# Side-chain replacements in an antibody Fv against a ClpX-type ZB domain protein

The starting design was an antibody Fv modelled against an acidic helical stretch, and the nearby loops, of a bacterial ClpX-type ZB domain-containing protein.

Target sequence: MKSREEVVEEMQKVVAQMKIDDINDNPDSENEYFQCDACGQDACLAGSIQYGHYRLCNDCVLLAEVGFELKQLNNIEELIDKMEDKRLEADCEFLRRQESSQKN

Starting design: VH: QITLKESGPTLVKPTQTLTLTCTFSGFSEDIANPSISWIRQPPGKALEWLALIKSEDFVLNNPSLKSRLTVTKDTSKNQVVLTMTNMDPVDTATYYCARRGPRGRFDYWGQGTLVTVSS VL: DIQMTQSPSSLSTSVGDRVTITCRASQGINNYLAWYQQKPGKAPKLLIYEASRLQSGVASRFSGSGSGTDFTFTISSLQPEDVATYFCQQGYSFPLTFGQGTKLEIK

In silico complex, binder last:
């Protein structure tokens, strides 16, 4: 069975090559931008994948495909939930600090 | 089929602790450990989100209820348990459990259970 | 907390009419907006998510639009079974919050 490091390394090569192939097939894709549905960052279309109605940038595609290969993700909505959980945790920490400040 | 069902007492006296259980089933292997929220609705009023649990290490409680809420999850039993202390007549409501999906939507709901807080 | 304000609070109209309900968020919520239908004694039913996407199994006469703070829910041709209360809900920021609802009736 492949190690986690072996899976990540192999997937890095595959996902990076997909971006190169997209640029070769359509050079404009390197200069066309969208907002990634997982990380929220602006990214070029090259190397992006659409999962259902969500489009993910090349970096988040890597996270998704590693997660699928390691059976740590069952679907793309789980990755989107994890990314949103990080944002919600930050909001929760802010509220906890405000509550502590209001105590005498 | 995906189902959620609330169970627990329907009548509670003021100051008592309410304990409600949400039992969920029918989620596929792809969503075997759903993110569950508790949501309540006082008669004739808006819905109020109470809490969310994804895992033992990921619980968010509505700060307006401060430390009155405790939510736990037993994935092996497919159960989420809400405990709410110091009940008051203003807490009279229908209590729902619901699955939180991406972008904060609630796509699956239990039927709800009316909890009346009265002497 | 993000306040969700619906308009109108109630509406009475005829079968076949176009129905429009609006929802305003007190802060930007991107497209993290859902619309629900609730009939008396029943749990809410999700109709629209991400502001404009139709939930699986929901009739195509329901639609939504908007982004940021201003959102619109539309029933293109009202049917008798659409009598219900409709709620918007933001999923962007903790705590998650709901609109007060719009009660829809048929004349």
């Amino acid at each position: 069975m492949k190690s986690r490091e072996e899976v990540v390394e192999e997937m890095q090569k595959v996902v990076a090559q997909m971006k190169i192939d997209d640029i070769n097939d359509n050079p404009d894709s390197e200069n066309e931008y969208f907002q990634c549905d997982a990380c929220g960052q602006d990214a070029c279309l090259a190397g992006s994948i659409q999962y259902g109605h969500y489009r993910l940038c090349n970096d988040c595609v890597l996270l998704a495909e590693v997660g699928f290969e390691l059976k740590q993700l069952n679907n793309i909505e789980e990755l989107i939930d994890k990314m949103e959980d990080k944002r919600l945790e930050a909001d929760c920490e802010f509220l906890r600090r405000q509550e502590s400040s209001q105590k005498n | 089929q995906i189902t959620l069902k609330e169970s627990g007492p329907t009548l509670v006296k003021p100051t008592q602790t309410l304990t409600l259980t949400c039992t969920f089933s029918g989620f596929s292997e792809d969503i075997a450990n759903p993110s569950i929220s508790w949501i309540r609705q006082p008669p004739g009023k808006a819905l109020e989100w109470l809490a969310l649990i994804k895992s033992e290490d990921f619980v968010l409680n509505n700060p307006s209820l401060k430390s009155r809420l405790t939510v736990t999850k037993d994935t092996s039993k497919n159960q989420v348990v809400l405990t709410m202390t110091n009940m008051d007549p203003v807490d009279t409501a229908t209590y729902y459990c619901a699955r939180r999906g991406p972008r904060g939507r609630f796509d699956y709901w239990g039927q709800g259970t009316l909890v009346t807080v009265s002497s | 907390d993000i306040q969700m304000t619906q308009s109108p609070s109630s509406l009475s109209t005829s079968v076949g009419d176009r129905v429009t309900i609006t929802c305003r968020a007190s802060q930007g919520i991107n497209n993290y907006l859902a619309w629900y239908q609730q009939k008396p004694g029943k749990a809410p039913k999700l109709l629209i998510y991400e502001a404009s996407r139709l939930q699986s199994g929901v009739a195509s006469r329901f639609s939504g639009s908007g982004s940021g703070t201003d959102f619109t829910f539309t029933i293109s041709s009202l049917q008798p079974e659409d009598v219900a209360t409709y709620f918007c809900q933001q999923g962007y920021s903790f705590p998650l919050t709901f609109g007060q609802g719009t009660k829809l009736e048929i004349k």

All structures and binding effects described here were predicted by computation, and none was measured. Residues are numbered sequentially along each chain, not by an antibody convention.

In the starting model, heavy-chain Lys54, Arg100, Arg103 and Arg105 formed salt bridges with target Asp37, Glu77, Glu84 and Asp85, while heavy-chain Phe58 and Leu60 lay against the helical surface. Light-chain Tyr49, Glu50 and Arg53 gathered around target His53, and the backbone of CDR-H1 hydrogen-bonded to target Asn74 and Asn75.

## 1. Heavy-chain Lys54→His and Pro102→Asn

Heavy-chain Lys54, in CDR-H2, paired with target Asp85, and Pro102, in CDR-H3, rested on target Glu77. When histidine and asparagine were introduced, the predicted verdict for binding was impairment. The variant could not be placed reliably on the target. A lost charge or a more flexible loop may have been responsible, but the two were not separated.

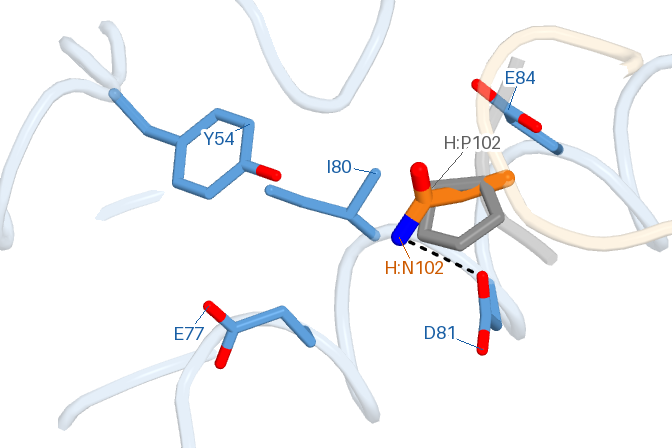
Heavy-chain Pro102→Asn near target Glu77 and Asp81, with the old side chain gray, the new one orange and target residues blue. Each close-up shows one of several predicted models, with close polar atoms joined by dashes; some don't hold up in repeat predictions, and the text doesn't count them.

## 2. Heavy-chain Phe58→Arg and Arg103→Lys

Heavy-chain Phe58, in CDR-H2, lay against target Asp85 and Glu89, while Arg103, in CDR-H3, held target Asp37 and Glu84 through salt bridges and hydrogen bonds. The pair was notable for impairing predicted binding despite adding positive charge opposite an acidic surface. No dependable complex emerged. Plausibly the ring was missed, or lysine could not span two acids as arginine had.

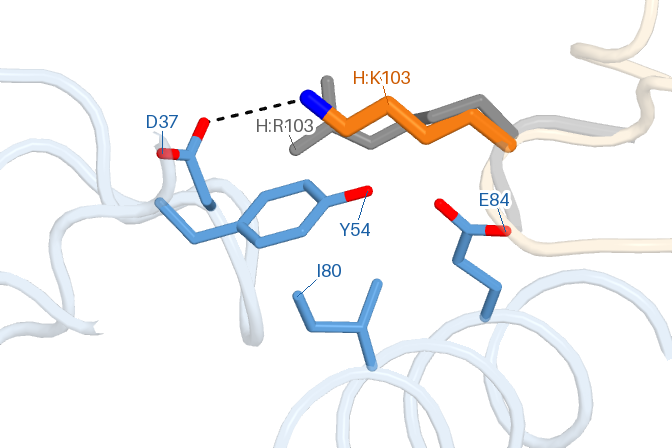
Heavy-chain Arg103→Lys with target Asp37, Tyr54, Ile80 and Glu84.

## 3. Light-chain Tyr92→Phe

Light-chain Tyr92, in CDR-L3, leaned on target Arg87 and hydrogen-bonded to it through the backbone. Phenylalanine was predicted to leave the Fv binding about as tightly, and was not kept. Both contacts survived, suggesting that the hydroxyl was dispensable. Elsewhere, heavy-chain Lys54 and Arg100 gained salt bridges to target Asp81, while light-chain Tyr49 lost its packing against target His53.

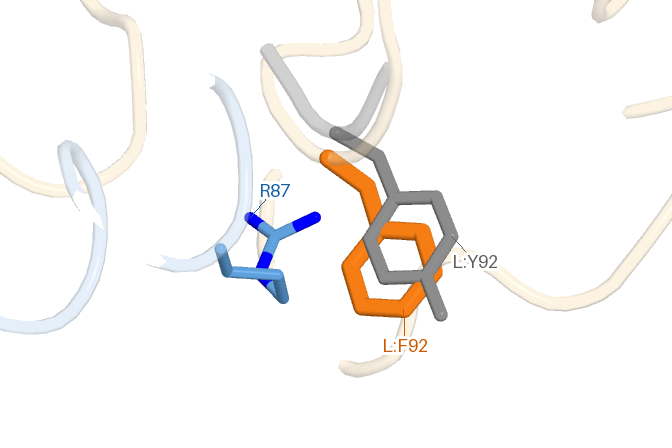
Light-chain Tyr92→Phe beside target Arg87.

## 4. Heavy-chain Arg105→Gly

Heavy-chain Arg105, in CDR-H3, formed a salt bridge with target Glu77. With glycine in its place, the computed result was weaker binding. The binding geometry became uncertain, but glycine cannot supply that charge pair and may also have loosened the loop.

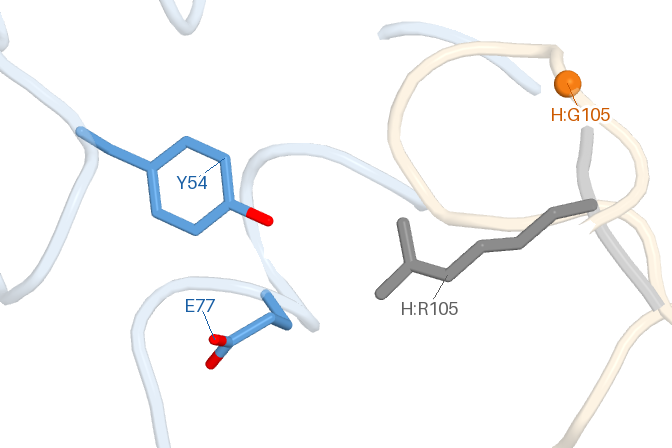
Heavy-chain Arg105→Gly with target Tyr54 and Glu77.

## 5. Heavy-chain Phe58→Thr and light-chain Glu50→Asn

Heavy-chain Phe58 covered target Asp85 and Glu89. Light-chain Glu50, in CDR-L2, hydrogen-bonded to target His53 and Tyr54 and lay against the latter. Together, the replacements impaired predicted binding. No trustworthy arrangement was found, and either shorter side chain might have failed to reach its former partners.

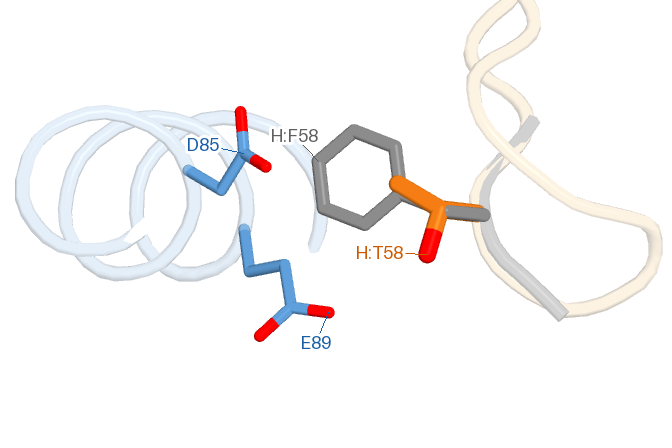
Heavy-chain Phe58→Thr, overlaid on the earlier design's pose, near target Asp85 and Glu89.

## 6. Light-chain Gly91→Tyr

Light-chain Gly91, in CDR-L3, only grazed target Arg87. Tyrosine, by the prediction, left the Fv binding less tightly, and the starting design remained the best design so far. No reliable contacts were available to explain this, although a bulky ring could have crowded neighbouring loops or disturbed a backbone shape suited to glycine.

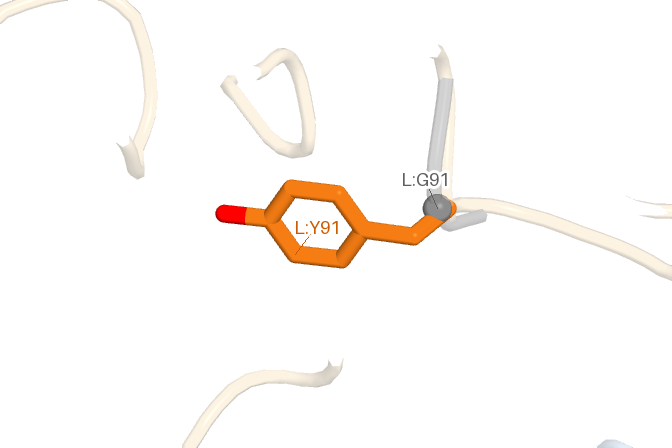
Light-chain Gly91→Tyr, overlaid on the earlier design's pose, with no target residue close enough to draw.

## 7. Light-chain Arg53→Tyr

Light-chain Arg53, in CDR-L2, both lay against target His53 and hydrogen-bonded to it. When tyrosine was introduced, the predicted verdict was improvement, and this variant became the best design so far.

Tyrosine kept the packing without the hydrogen bond, so a neutral aromatic ring may suit the histidine better than a flexible cation. Distant contacts also shifted and may have contributed. Heavy-chain Asp30 gained a hydrogen bond to target Asn74, and heavy-chain Lys54 and Phe58 settled against target Asp85 and Leu88, respectively. Light-chain Tyr92 let go of target Arg87.

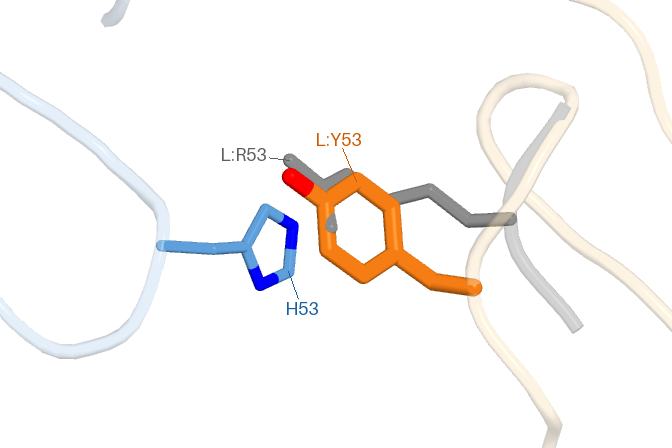
Light-chain Arg53→Tyr beside target His53.

## 8. Heavy-chain Ile31→Thr and light-chain Asn30→Ser

Heavy-chain Ile31, in CDR-H1, had no consistent target partner, whereas light-chain Asn30, in CDR-L1, hydrogen-bonded to target Gln35. The pair was of interest because it scarcely moved predicted binding, and it was not carried forward. Threonine touched target Glu78, while serine made no lasting contact. The gain and loss may have cancelled, or both may have been minor.

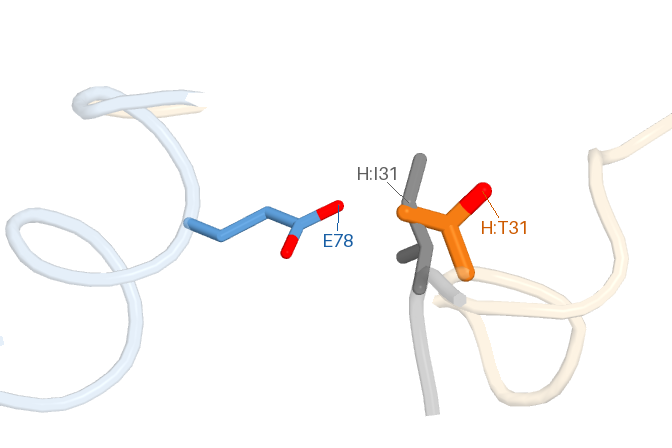
Heavy-chain Ile31→Thr beside target Glu78.

## 9. Light-chain Tyr32→Leu and Tyr53→Val

Light-chain Tyr32, in CDR-L1, brushed target Glu84, and the recently adopted Tyr53 rested on target His53. Replacing both was expected to leave the Fv binding far less tightly. The model gave no settled complex. Valine may have been too short to cover the histidine, though the other lost ring could also have mattered.

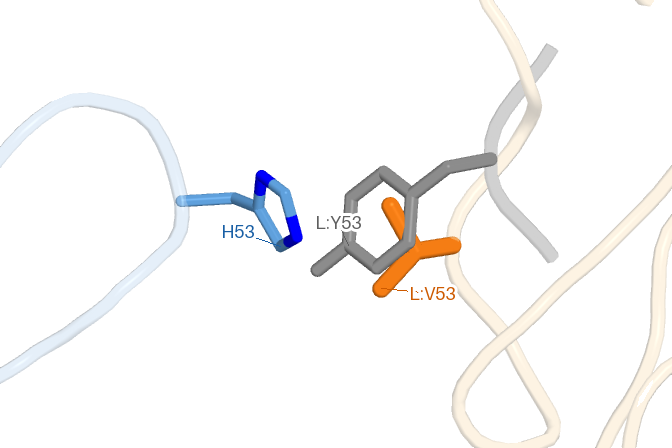
Light-chain Tyr53→Val beside target His53.

## 10. Heavy-chain Arg100→Lys

Heavy-chain Arg100, in CDR-H3, formed a salt bridge with target Asp85. With lysine there, computed binding improved, and the replacement joined light-chain Tyr53 in the best design so far.

Lysine paired with both target Asp81 and Asp85, which lie about a helical turn apart, and its compact charged tip probably fitted between them more readily. Heavy-chain Ser35 also gained a hydrogen bond to target Asp85, and heavy-chain Lys66 a salt bridge to target Glu99, while heavy-chain Asp30 lost its bond to target Asn74.

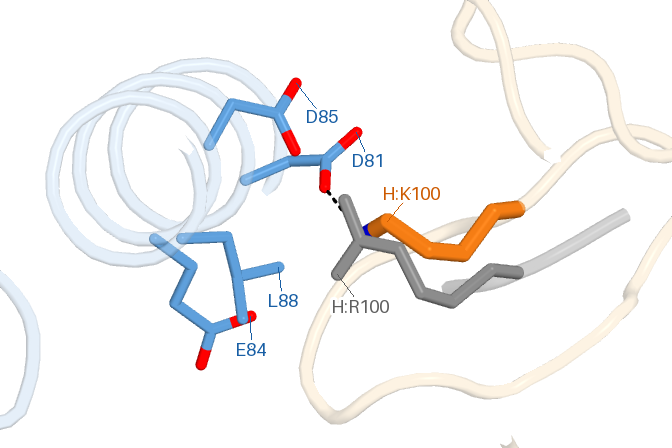
Heavy-chain Arg100→Lys with target Asp81, Glu84, Asp85 and Leu88.

## 11. Heavy-chain Arg103→Glu

Heavy-chain Arg103 linked target Asp37 and Glu84, although it sat close to the like charge of target Arg87. The charge reversal was instructive because it severely impaired predicted binding. No credible placement remained. A carboxylate would presumably be repelled by both acids, outweighing any attraction to the target arginine.

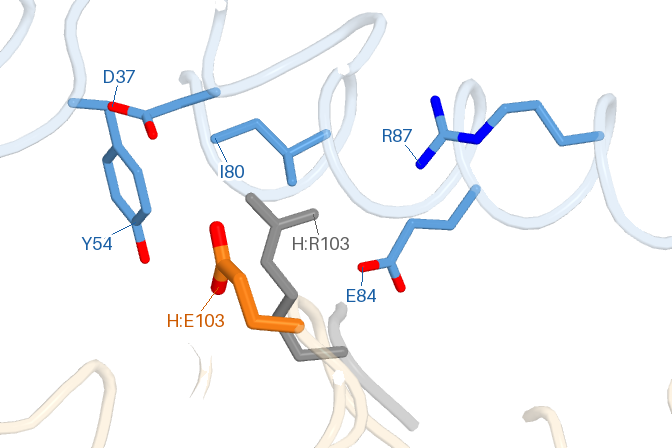
Heavy-chain Arg103→Glu with target Asp37, Glu84 and Arg87.

## 12. Heavy-chain Phe58→Val

Heavy-chain Phe58 now spread across target Asp85, Leu88 and Glu89. According to the model, valine left the Fv binding less tightly. Only the contact with target Glu89 persisted, suggesting that a small branched side chain could not cover the helical surface spanned by the ring.

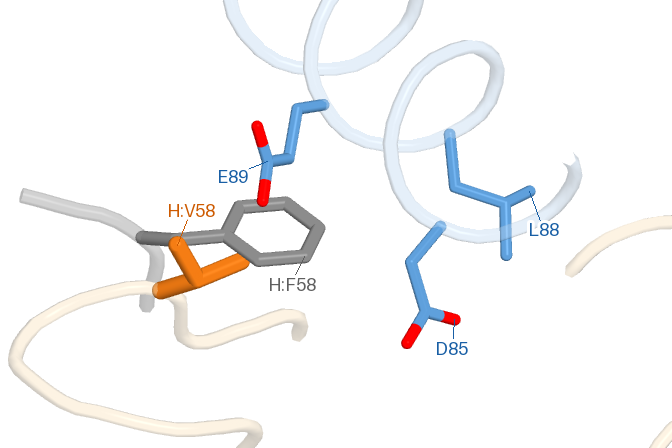
Heavy-chain Phe58→Val with target Asp85, Leu88 and Glu89.

## 13. Heavy-chain Pro102→Lys

Heavy-chain Pro102 sat against target Glu77 and Asp81. When lysine was introduced, the predicted verdict was severe impairment. The variant had no well-defined position on the target. Despite the acids nearby, the site probably lacked room for a long side chain, or depended on proline to shape CDR-H3.

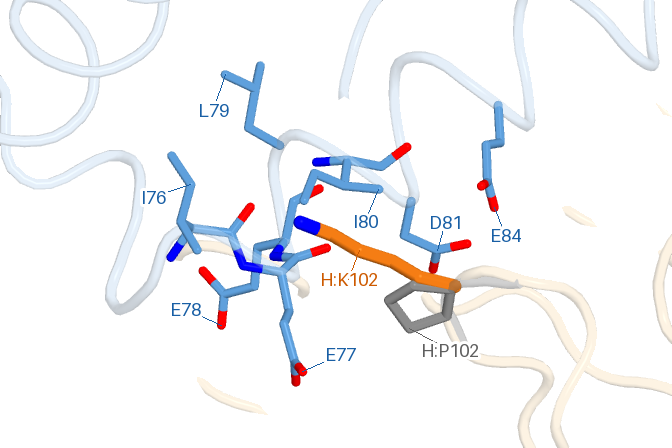
Heavy-chain Pro102→Lys, overlaid on the earlier design's pose, near target Glu77, Ile80 and Asp81.

## 14. Heavy-chain Asp30→Thr and Glu56→Ser

Heavy-chain Asp30, in CDR-H1, made only glancing contact with target Lys71 and Gln72, and heavy-chain Glu56, in CDR-H2, had no stable partner on the target. The pair merited attention because it greatly improved predicted binding, and both replacements entered the best design so far.

Threonine nestled against target Gln72, Leu73 and Asn74, hydrogen-bonded to target Asn74 and Glu78, and bonded through its backbone to target Lys82. Serine still made no regular contact, while heavy-chain Leu60 gained packing against target Leu88. The contacts pointed to threonine, but neither replacement was tested alone, and removing two negative charges may also have eased repulsion from the acidic target.

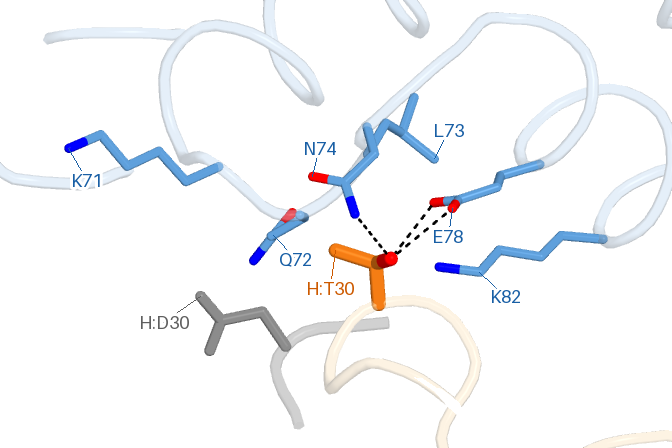
Heavy-chain Asp30→Thr with target Gln72, Leu73, Asn74, Glu78 and Lys82.

## 15. Heavy-chain Arg105→Ser and light-chain Glu50→Arg

Heavy-chain Arg105 paired with target Glu77. Light-chain Glu50 lay near that same acid while hydrogen-bonding to target His53 and Tyr54. The replacements were predicted to leave the Fv binding far less tightly. The complex could not be modelled with confidence. An arginine on the light chain apparently could not make up for removing both the original salt bridge and the glutamate's hydrogen-bond acceptors.

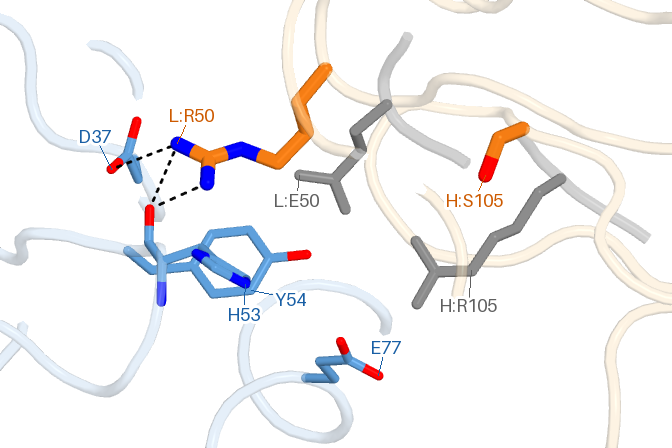
Light-chain Glu50→Arg and heavy-chain Arg105→Ser with target His53, Tyr54 and Glu77.

## 16. Light-chain Tyr49→Arg and Tyr53→Leu

Light-chain Tyr49, a framework residue, and Tyr53 both lay against target His53. With arginine and leucine introduced, the computed verdict was a large impairment. Arginine formed a salt bridge with target Glu77 instead, and leucine still touched the histidine, but light-chain Glu50 lost its hydrogen bond to that residue. The new charge pair seemingly did not compensate for disrupting the aromatic cluster.

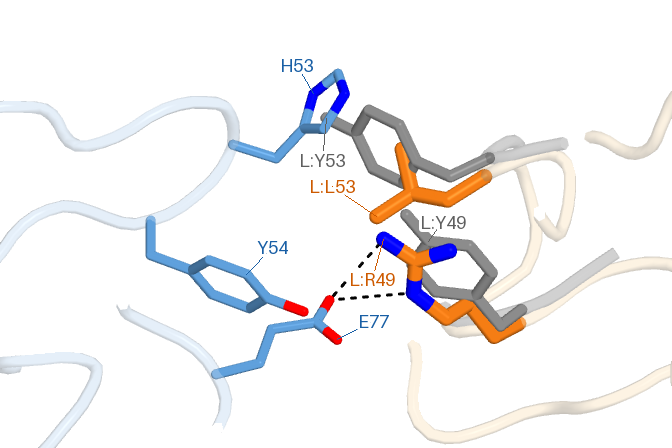
Light-chain Tyr49→Arg and Tyr53→Leu with target His53, Tyr54 and Glu77.

## The best design and the target's preferences

The best design overall was that of trial 14, carrying light-chain Arg53→Tyr and heavy-chain Asp30→Thr, Glu56→Ser and Arg100→Lys. Its interface was modelled confidently, and its predicted binding was far better than that of the starting design.

Final design: VH: QITLKESGPTLVKPTQTLTLTCTFSGFSETIANPSISWIRQPPGKALEWLALIKSSDFVLNNPSLKSRLTVTKDTSKNQVVLTMTNMDPVDTATYYCARKGPRGRFDYWGQGTLVTVSS VL: DIQMTQSPSSLSTSVGDRVTITCRASQGINNYLAWYQQKPGKAPKLLIYEASYLQSGVASRFSGSGSGTDFTFTISSLQPEDVATYFCQQGYSFPLTFGQGTKLEIK

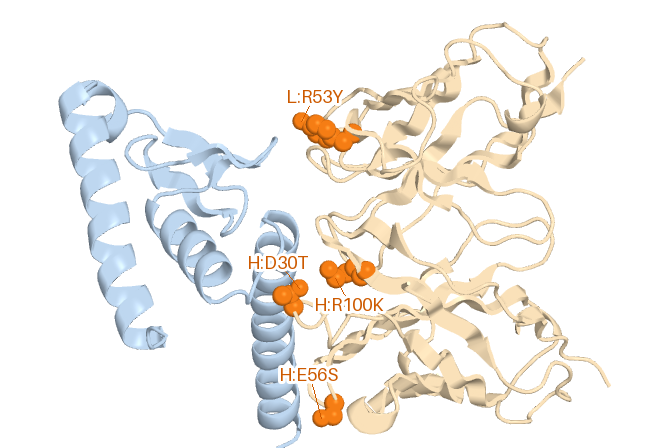
The whole final complex, with the target pale blue, the binder pale orange and side chains that differ from the start as orange spheres.

The predictions favored well-placed positive charges in CDR-H3: heavy-chain Lys100 for target Asp81 and Asp85, heavy-chain Arg103 for target Asp37 and Glu84, and heavy-chain Arg105 for target Glu77. Alongside these, they favored compact heavy-chain Pro102 and broad, aromatic Phe58 against the helical surface, and light-chain Tyr53 against target His53. Evidence from paired replacements also supported keeping light-chain Tyr49 and Glu50 around that histidine, and using small, neutral polar residues at heavy-chain positions 30 and 56, with the threonine meeting the target loop around Asn74.

The predictions disfavored removing or reversing the CDR-H3 charges, shrinking the interface rings, and putting bulky side chains at light-chain Gly91 or heavy-chain Pro102. Although the site was acidic, extra positive charge was not enough to improve predicted binding where it displaced a residue that already fitted.